The surface in question belongs to the biotinyl-binding domain of acetyl-CoA carboxylase from Dictyostelium discoideum. It is built from β-strands and the loops beside them, and mixes methionine, leucine and proline side chains with small polar residues and a few charged ones.

The target sequence is: FSQEYDPSILRTSSPGKLVRYLVDDGSLVVKGTPFAEIEVMKMYMPLLVPEKGIIKFVLTEGSVMAPGAIIANLE

The binder, a 76-residue miniprotein, starts as: SEEEAEKRLEELIEEVKQLAEIYKDNPELQEKFKDFYSLIEQMIQAIRNGQYYPLEEIEIFAKKLREKMLEAIAEQ

A model of the two together, with the target as the first chain:
Amino acid sequence: FSQEYDPSILRTSSPGKLVRYLVDDGSLVVKGTPFAEIEVMKMYMPLLVPEKGIIKFVLTEGSVMAPGAIIANLE
Amino acid sequence: SEEEAEKRLEELIEEVKQLAEIYKDNPELQEKFKDFYSLIEQMIQAIRNGQYYPLEEIEIFAKKLREKMLEAIAEQ
């Protein structure tokens, strides 16, 4: 129905590589927690959790990402 | 907010355009600025398509990109 933003789906905005997760799969995270490190044009940046929840990994570390790719979900 | 994140990225794209004009006679810098421009545009389009990124994440990106632009200029 709606095609709008869903904060429970953690996506990358940029192309790049998922270097590593910074939290454990299945852990409780809160808004602002760095949950993954990505590499974009030799820049290494954290991705931050937008809302609290239980994080469930989708993408494997080392995977190459297109813009908008799903990395993880919040439950 | 989403509007603030988009506005920050639009400001950053204007900075890239201004640097590209200043260094218009430097093809190595032009290629790097084109890559930076393309990356920022992809992020803006993602926001416009309903993807949201925390403002703190955008601020970190902007800071790192500005540092990269200054490094590229200094290497000339």
């Amino acid at each position: 129905f709606s095609q709008e933003y869903d904060p429970s789906i953690l996506r990358t905005s940029s192309p790049g590589k998922l270097v590593r997760y910074l939290v454990d799969d299945g852990s409780l995270v809160v808004k602002g927690t760095p949950f993954a490190e990505i590499e974009v044009m030799k820049m290494y940046m954290p991705l931050l959790v937008p809302e609290k929840g239980i994080i469930k990994f989708v993408l494997t570390e080392g995977s190459v990402m297109a813009p908008g790719a799903i990395i993880a979900n919040l439950e | 907010s989403e509007e603030e994140a988009e506005k920050r990225l639009e400001e950053l794209i204007e900075e890239v355009k201004q640097l590209a004009e200043i260094y218009k006679d430097n093809p190595e810098l032009q290629e790097k600025f084109k890559d930076f421009y393309s990356l920022i545009e992809q992020m803006i389009q993602a926001i416009r398509n309903g993807q949201y990124y925390p403002l703190e994440e955008i601020e970190i990106f902007a800071k790192k990109l500005r540092e990269k632009m200054l490094e590229a200029i200094a290497e000339q």

All structures and binding outcomes described here are computed rather than measured. Each mutant is made from, and compared with, the best design so far, called the reference.

The Y53Q/E56L change is predicted to help binding. The starting design cannot be placed reliably on the target, so its contacts are unknown. In the mutant, Gln53, in a binder loop, hydrogen-bonds to target Ser13, and Leu56, in helix 3, rests against target Leu48. A leucine plausibly suits that nonpolar neighbour better than a charged glutamate, but the two contributions cannot be separated. Both mutations enter the reference.

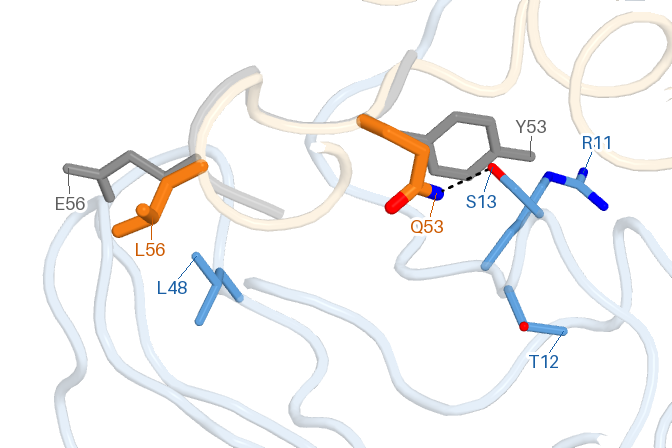
Y53Q/E56L, with old side chains in gray, new ones in orange, and target Arg11, Thr12, Ser13 and Leu48 in blue. Dashes in these pictures mark polar contacts in a single prediction; the text follows the consensus of the predictions, so the two can differ.

Should Q42F/Q53Y be made, recognition of the target is expected to deteriorate. In the reference, Gln42 of helix 2 grazes target Ser13, Pro15 and Pro67, while Gln53 bonds to that same serine. With both glutamines replaced by aromatic residues, the binder no longer adopts a dependable position. Added bulk at 42, the return of tyrosine at 53, or both may be responsible. Neither is kept.

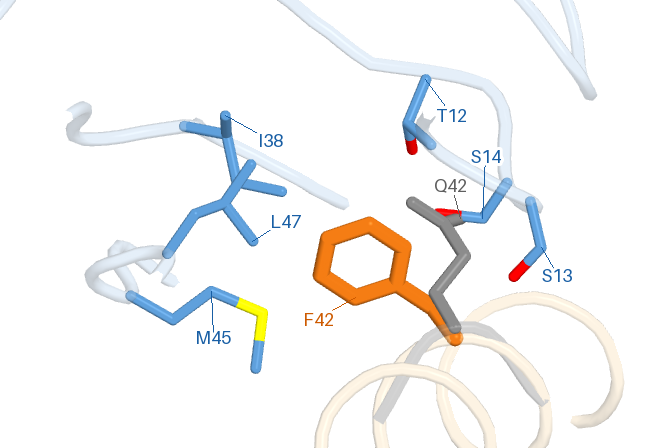
Q42F, with the old binder laid onto the new pose, near target Thr12, Ser13, Ser14, Ile38, Met45 and Leu47.

Set against the reference, the K68Y mutant is judged about equivalent in predicted binding. Lys68 of helix 3 lies against target Met43. The mutant's placement is uncertain, so there is no telling whether the ring takes over this contact. Lysine stays.

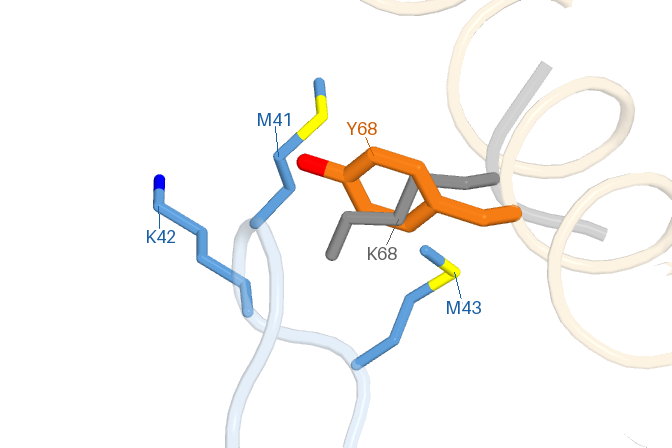
K68Y beside target Met41, Lys42 and Met43.

What K64L does, in essence, is leave modelled binding as it was. Lys64 of helix 3 hydrogen-bonds to the backbone of target Tyr44 and leans on that residue and Met45. Leucine keeps only the methionine contact, while binder Asn49 and Lys68 pick up target Ser2 and Lys42, respectively. These gains may offset the lost bond. The reference is unchanged.

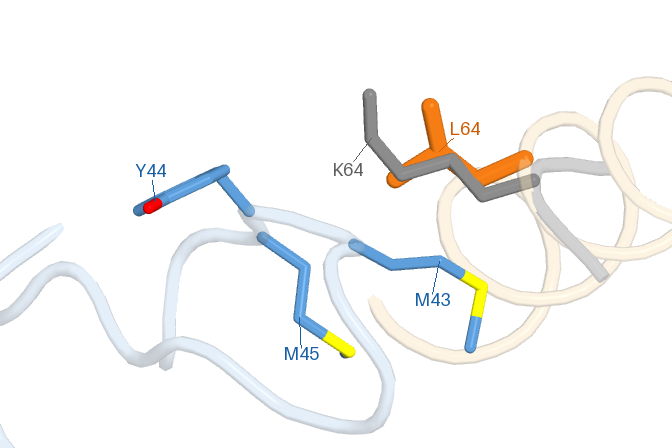
K64L beside target Met43, Tyr44 and Met45.

The Q51H change helps predicted binding. In the binder's loop, Gln51 touches target Arg11 and Gly68. Histidine preserves both contacts and adds a hydrogen bond from its own backbone to target Ser13. Because the main chain makes this bond, the ring probably acts indirectly, by altering how the loop sits. His51 is carried forward.

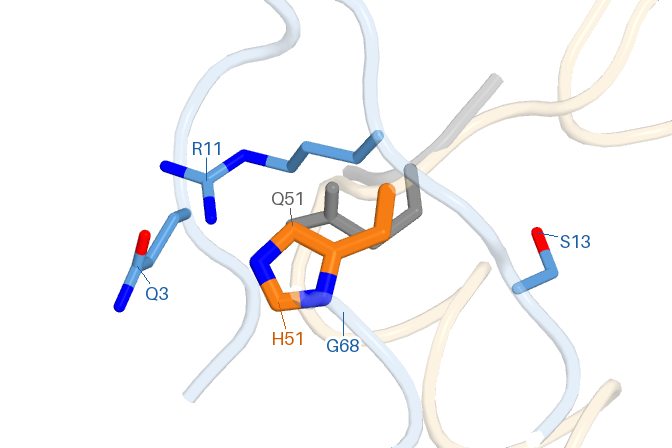
Q51H with target Gln3, Arg11, Ser13 and Gly68.

If H51M is made, recognition is predicted to weaken. Methionine lies along target Arg11, Thr12 and Ser13, but gives up the Gly68 contact and the backbone bond to Ser13. Elsewhere, binder Gln42 meets target Pro15, binder Tyr52 meets target Pro50, and binder Gln53 bonds to the backbone of target Arg11. These additions apparently fail to repay the loss, and the reference keeps histidine.

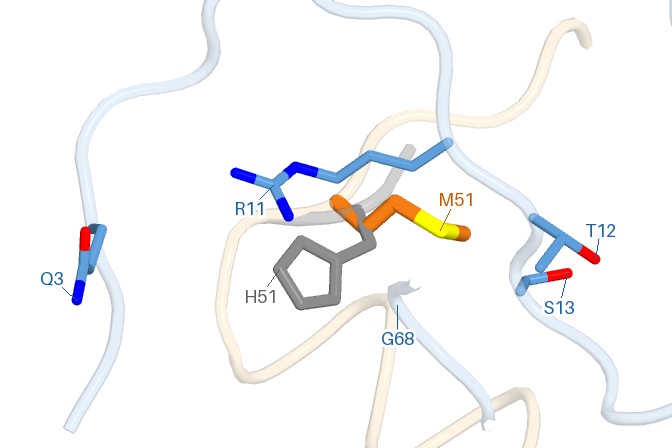
H51M with target Gln3, Arg11, Thr12, Ser13 and Gly68.

The H51M/P54L/E57Q mutant, compared with the reference, is judged better in computed binding. Met51 makes the same exchange of contacts as before, and leucine at loop position 54 touches target Pro50 as proline did. In helix 3, Glu57 had contacted target Leu47 and Leu48 and bonded to the latter's backbone. Gln57 stays against Leu47 and bonds to the target backbone at both Pro46 and Leu48. Binder Asp35 also gains target Met41, while binder Met43 and Lys64 cease to press against target Ser13 and Tyr44, respectively.

Since H51M alone is unfavorable, the gain presumably comes from the other mutations or from the combination. Gln57 offers a likely explanation: an amide can both donate and accept hydrogen bonds along an exposed strand, whereas a carboxylate can only accept. Its effect is not isolated, however. All three mutations are retained.

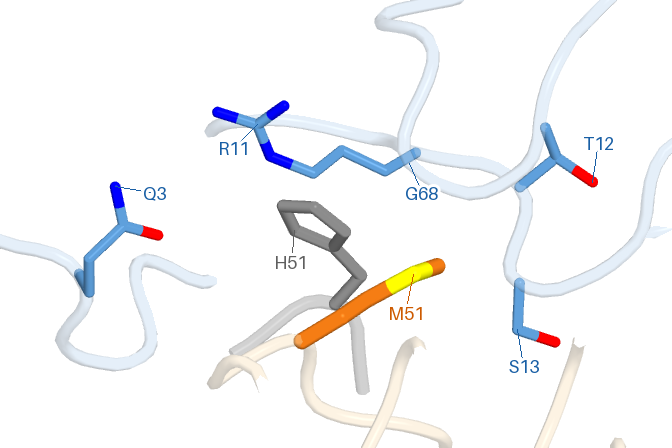
H51M within the triple mutant, with target Gln3, Arg11, Thr12, Ser13 and Gly68.

What M43Q does is boost predicted binding. The binder's Met43, in helix 2, merely rests on target Ser14. Glutamine fits against target Ser13 and Ser14, hydrogen-bonds to both, and also bonds to the backbone of Ser13. The two side chains are similar in length, so the benefit probably lies in chemistry, with an amide supplying the partners that serine hydroxyls need. This mutant becomes the reference.

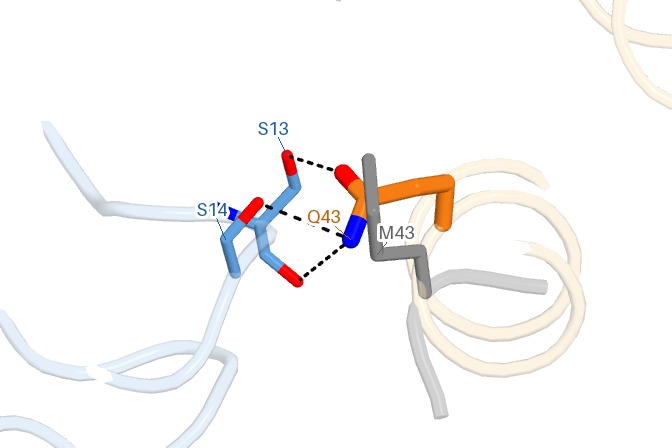
M43Q beside target Ser13 and Ser14.

The Y52V change is neutral for modelled binding. At this loop position, valine touches target Tyr5 and Pro50 just as tyrosine does, suggesting that the aromatic ring is dispensable. Binder Gln43 loses its packing against target Ser13, and binder Met51 against target Thr12, at no evident cost. Tyr52 remains.

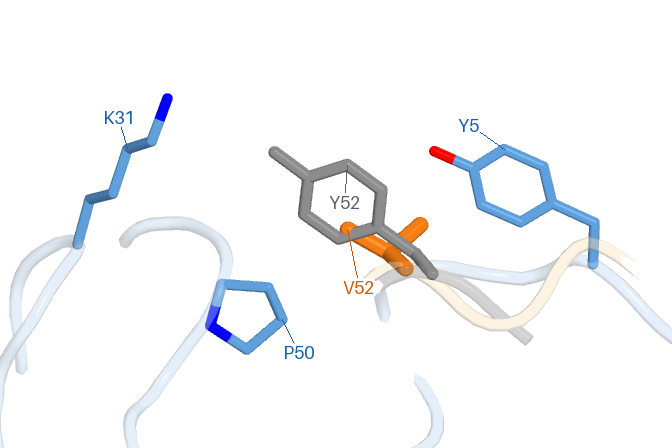
Y52V with target Tyr5, Lys31 and Pro50.

Should Q42T/A72D be introduced, recognition is expected to improve. Binder position 42 trades a contact with target Pro15 for one with Pro67, whose ring may suit the compact, methyl-bearing threonine. Position 72, in helix 3, has no lasting contact with the target as either alanine or aspartate, and binder Leu65 loses touch with target Met43. The contacts do not clearly explain the gain or assign it to either mutation. Both pass into the reference.

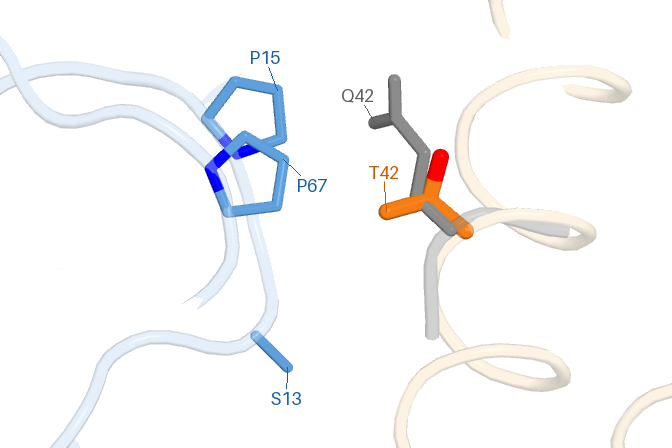
Q42T with target Ser13, Pro15 and Pro67.

When the I60L mutant is weighed against the reference, its predicted binding is much the same. Ile60 of helix 3 spans target Pro46 and Leu48, whereas leucine reaches only the proline. Meanwhile binder Ala46 and Asn49 meet target Phe1, with Asn49 forming a bond between the two backbones. Contacts with a chain end, which is often mobile, may be worth little. Isoleucine is kept.

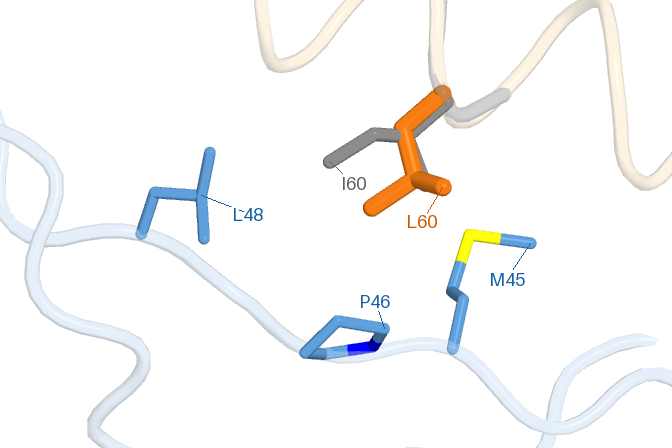
I60L beside target Met45, Pro46 and Leu48.

The net effect of A46L/Y52P is to leave computed binding where it was. Ala46 of helix 2 only brushes target Ser13, and leucine makes fuller contact with it. Proline at 52 preserves the contact with target Tyr5. Binder Gln43 regains its bond to the target's Ser13 backbone, which has lapsed in the reference, and binder Leu54 reaches target Lys31. The added contacts bring no clear advantage, and neither mutation is adopted.

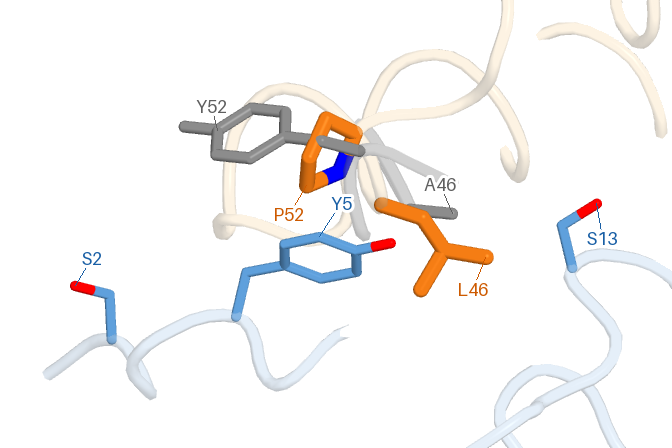
A46L/Y52P with target Ser2, Tyr5 and Ser13.

The K64V change is predicted to be neutral for binding. Valine forfeits lysine's bond to the backbone of target Tyr44, holds on to target Met45 and adds target Met43, while binder Tyr52 picks up target Phe1. Together with K64L, this suggests that the bond is expendable when a nonpolar side chain covers the methionine. Lys64 again stays.

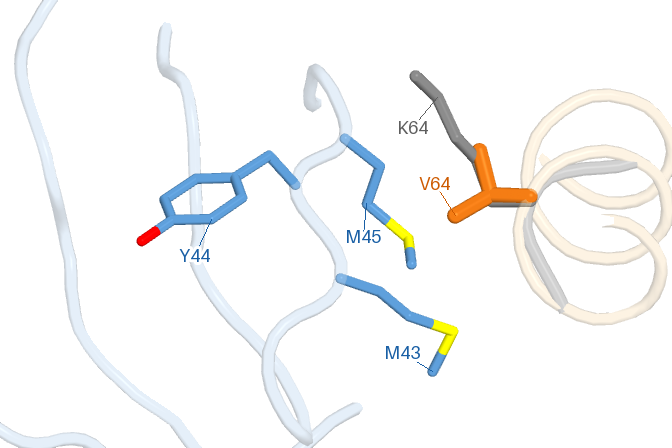
K64V beside target Met43, Tyr44 and Met45.

If L54P/L56A is made, recognition is expected to continue essentially unaltered. In the current reference, binder Leu54 touches target Ser13, and binder Leu56 touches target Leu48 and Pro50. Proline only skims target Leu48, Val49 and Pro50, and alanine scarcely reaches Leu48. Binder Gln57 also loses its bond to target Pro46, and binder Ile60 its contact with target Leu48. In possible compensation, target Tyr5 gains a contact with binder Met51 and a hydrogen bond to the backbone of binder Tyr52. Both leucines are retained.

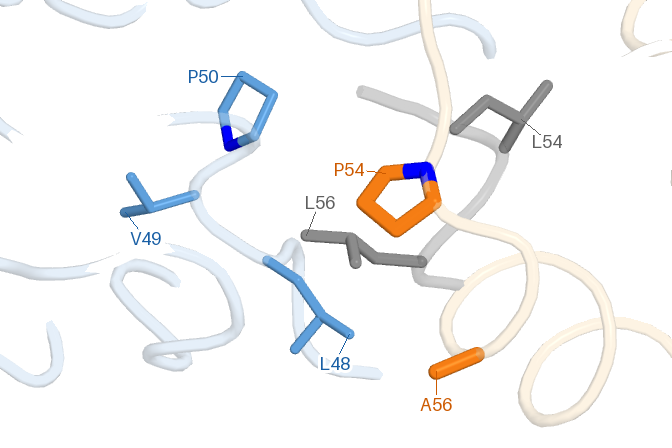
L54P/L56A, with the old binder laid onto the new pose, near target Leu48, Val49 and Pro50.

Compared with the reference, the K32Y mutant is judged far worse in predicted binding. Position 32, in helix 2, makes only glancing contact with target Met41 as either residue, so its own contacts do not explain the drop. Farther away, binder Leu56 and Ile60 both lose target Leu48, while binder Phe36, Asn49 and Leu56 gain target Met43, Glu4 and Lys31, respectively. This hints at a shift of the whole binder. Loss of the Leu48 contacts is unlikely to be the whole cause, since L54P/L56A weakens them without penalty. The mutation is discarded.

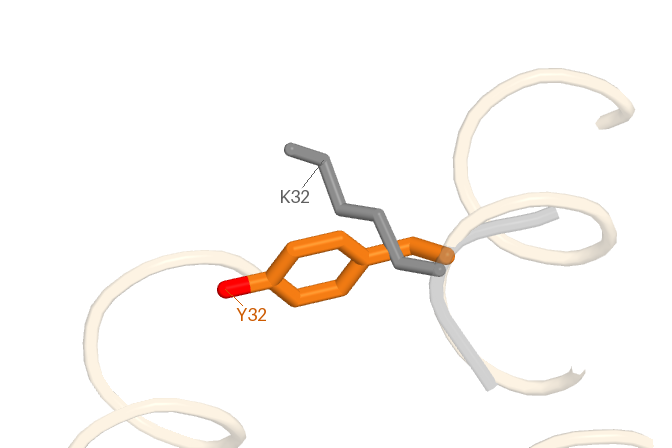
K32Y, with no target residue close enough to be drawn.

What Q53I does is strengthen modelled binding. In the reference, Gln53 now lies against target Tyr5 and Pro50 and bonds to the backbone of target Arg11. Isoleucine gives all this up and just grazes target Ser13. Elsewhere, binder Gln43 recovers its bond to that serine's backbone, binder Leu54 meets target Lys31, and binder Ile60 loses target Leu48. The same two gains accompany the neutral A46L/Y52P, so contacts alone do not account for the result. A β-branched residue may favor a useful loop conformation. The mutation is kept.

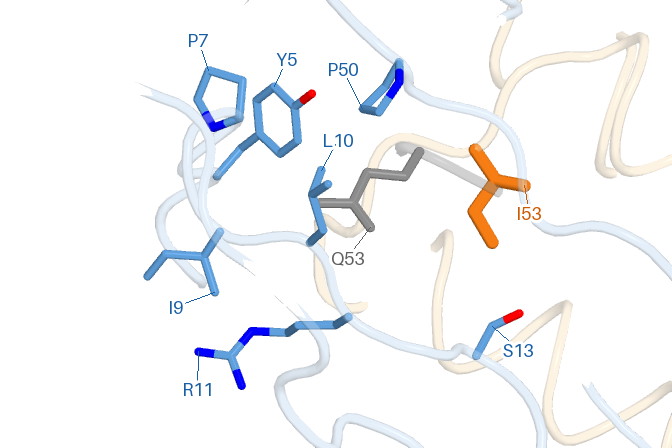
Q53I with target Tyr5, Pro7, Ile9, Leu10, Arg11, Ser13 and Pro50.

This last mutant is the best design overall, differing from the start by Q42T/M43Q/Q51M/Y53I/P54L/E56L/E57Q/A72D. Its predicted binding is far better than that of the starting design, and its interface is modelled with confidence.

Its sequence is: SEEEAEKRLEELIEEVKQLAEIYKDNPELQEKFKDFYSLIETQIQAIRNGMYILLLQIEIFAKKLREKMLEDIAEQ

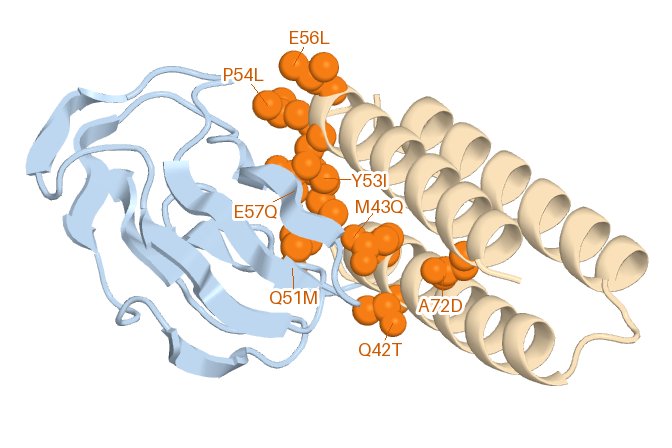
The final complex, with the target in pale blue, the binder in pale orange, and side chains that differ from the start as orange spheres.

The predictions favor a binder that offers this target neutral hydrogen-bonding groups surrounded by nonpolar contacts. The clearest preference is for glutamine at binder position 43, facing target Ser13 and Ser14. A second glutamine, at 57, bonds to the backbone of target Leu48, and threonine at 42 meets target Pro67, although each is supported only in combination with other mutations. Around them, Asp35, Phe36 and Leu39 of helix 2 gather about target Met41, with the leucine also reaching target Pro15 and Val40. Leu56, Ile60, Phe61 and Lys68 of helix 3 cover target Leu48, Pro46, Met45 and Met43, respectively.

In the binder's loop, the favored arrangement has Met51 along target Arg11 to Ser13, Leu54 against target Lys31, Leu48 and Pro50, and isoleucine at 53 despite its scant contact. Methionine at 51 is favored only in the company of Leu54 and Gln57; without them, histidine is preferred. There is latitude at binder positions 46, 52, 60 and 64, where the nonpolar replacements tried make little difference, and 54 and 56 tolerate being shortened together. The predictions argue against aromatic residues at 42 and 53 together and, most strongly, against tyrosine in place of the binder's Lys32, even though that residue sits at the very edge of the interface.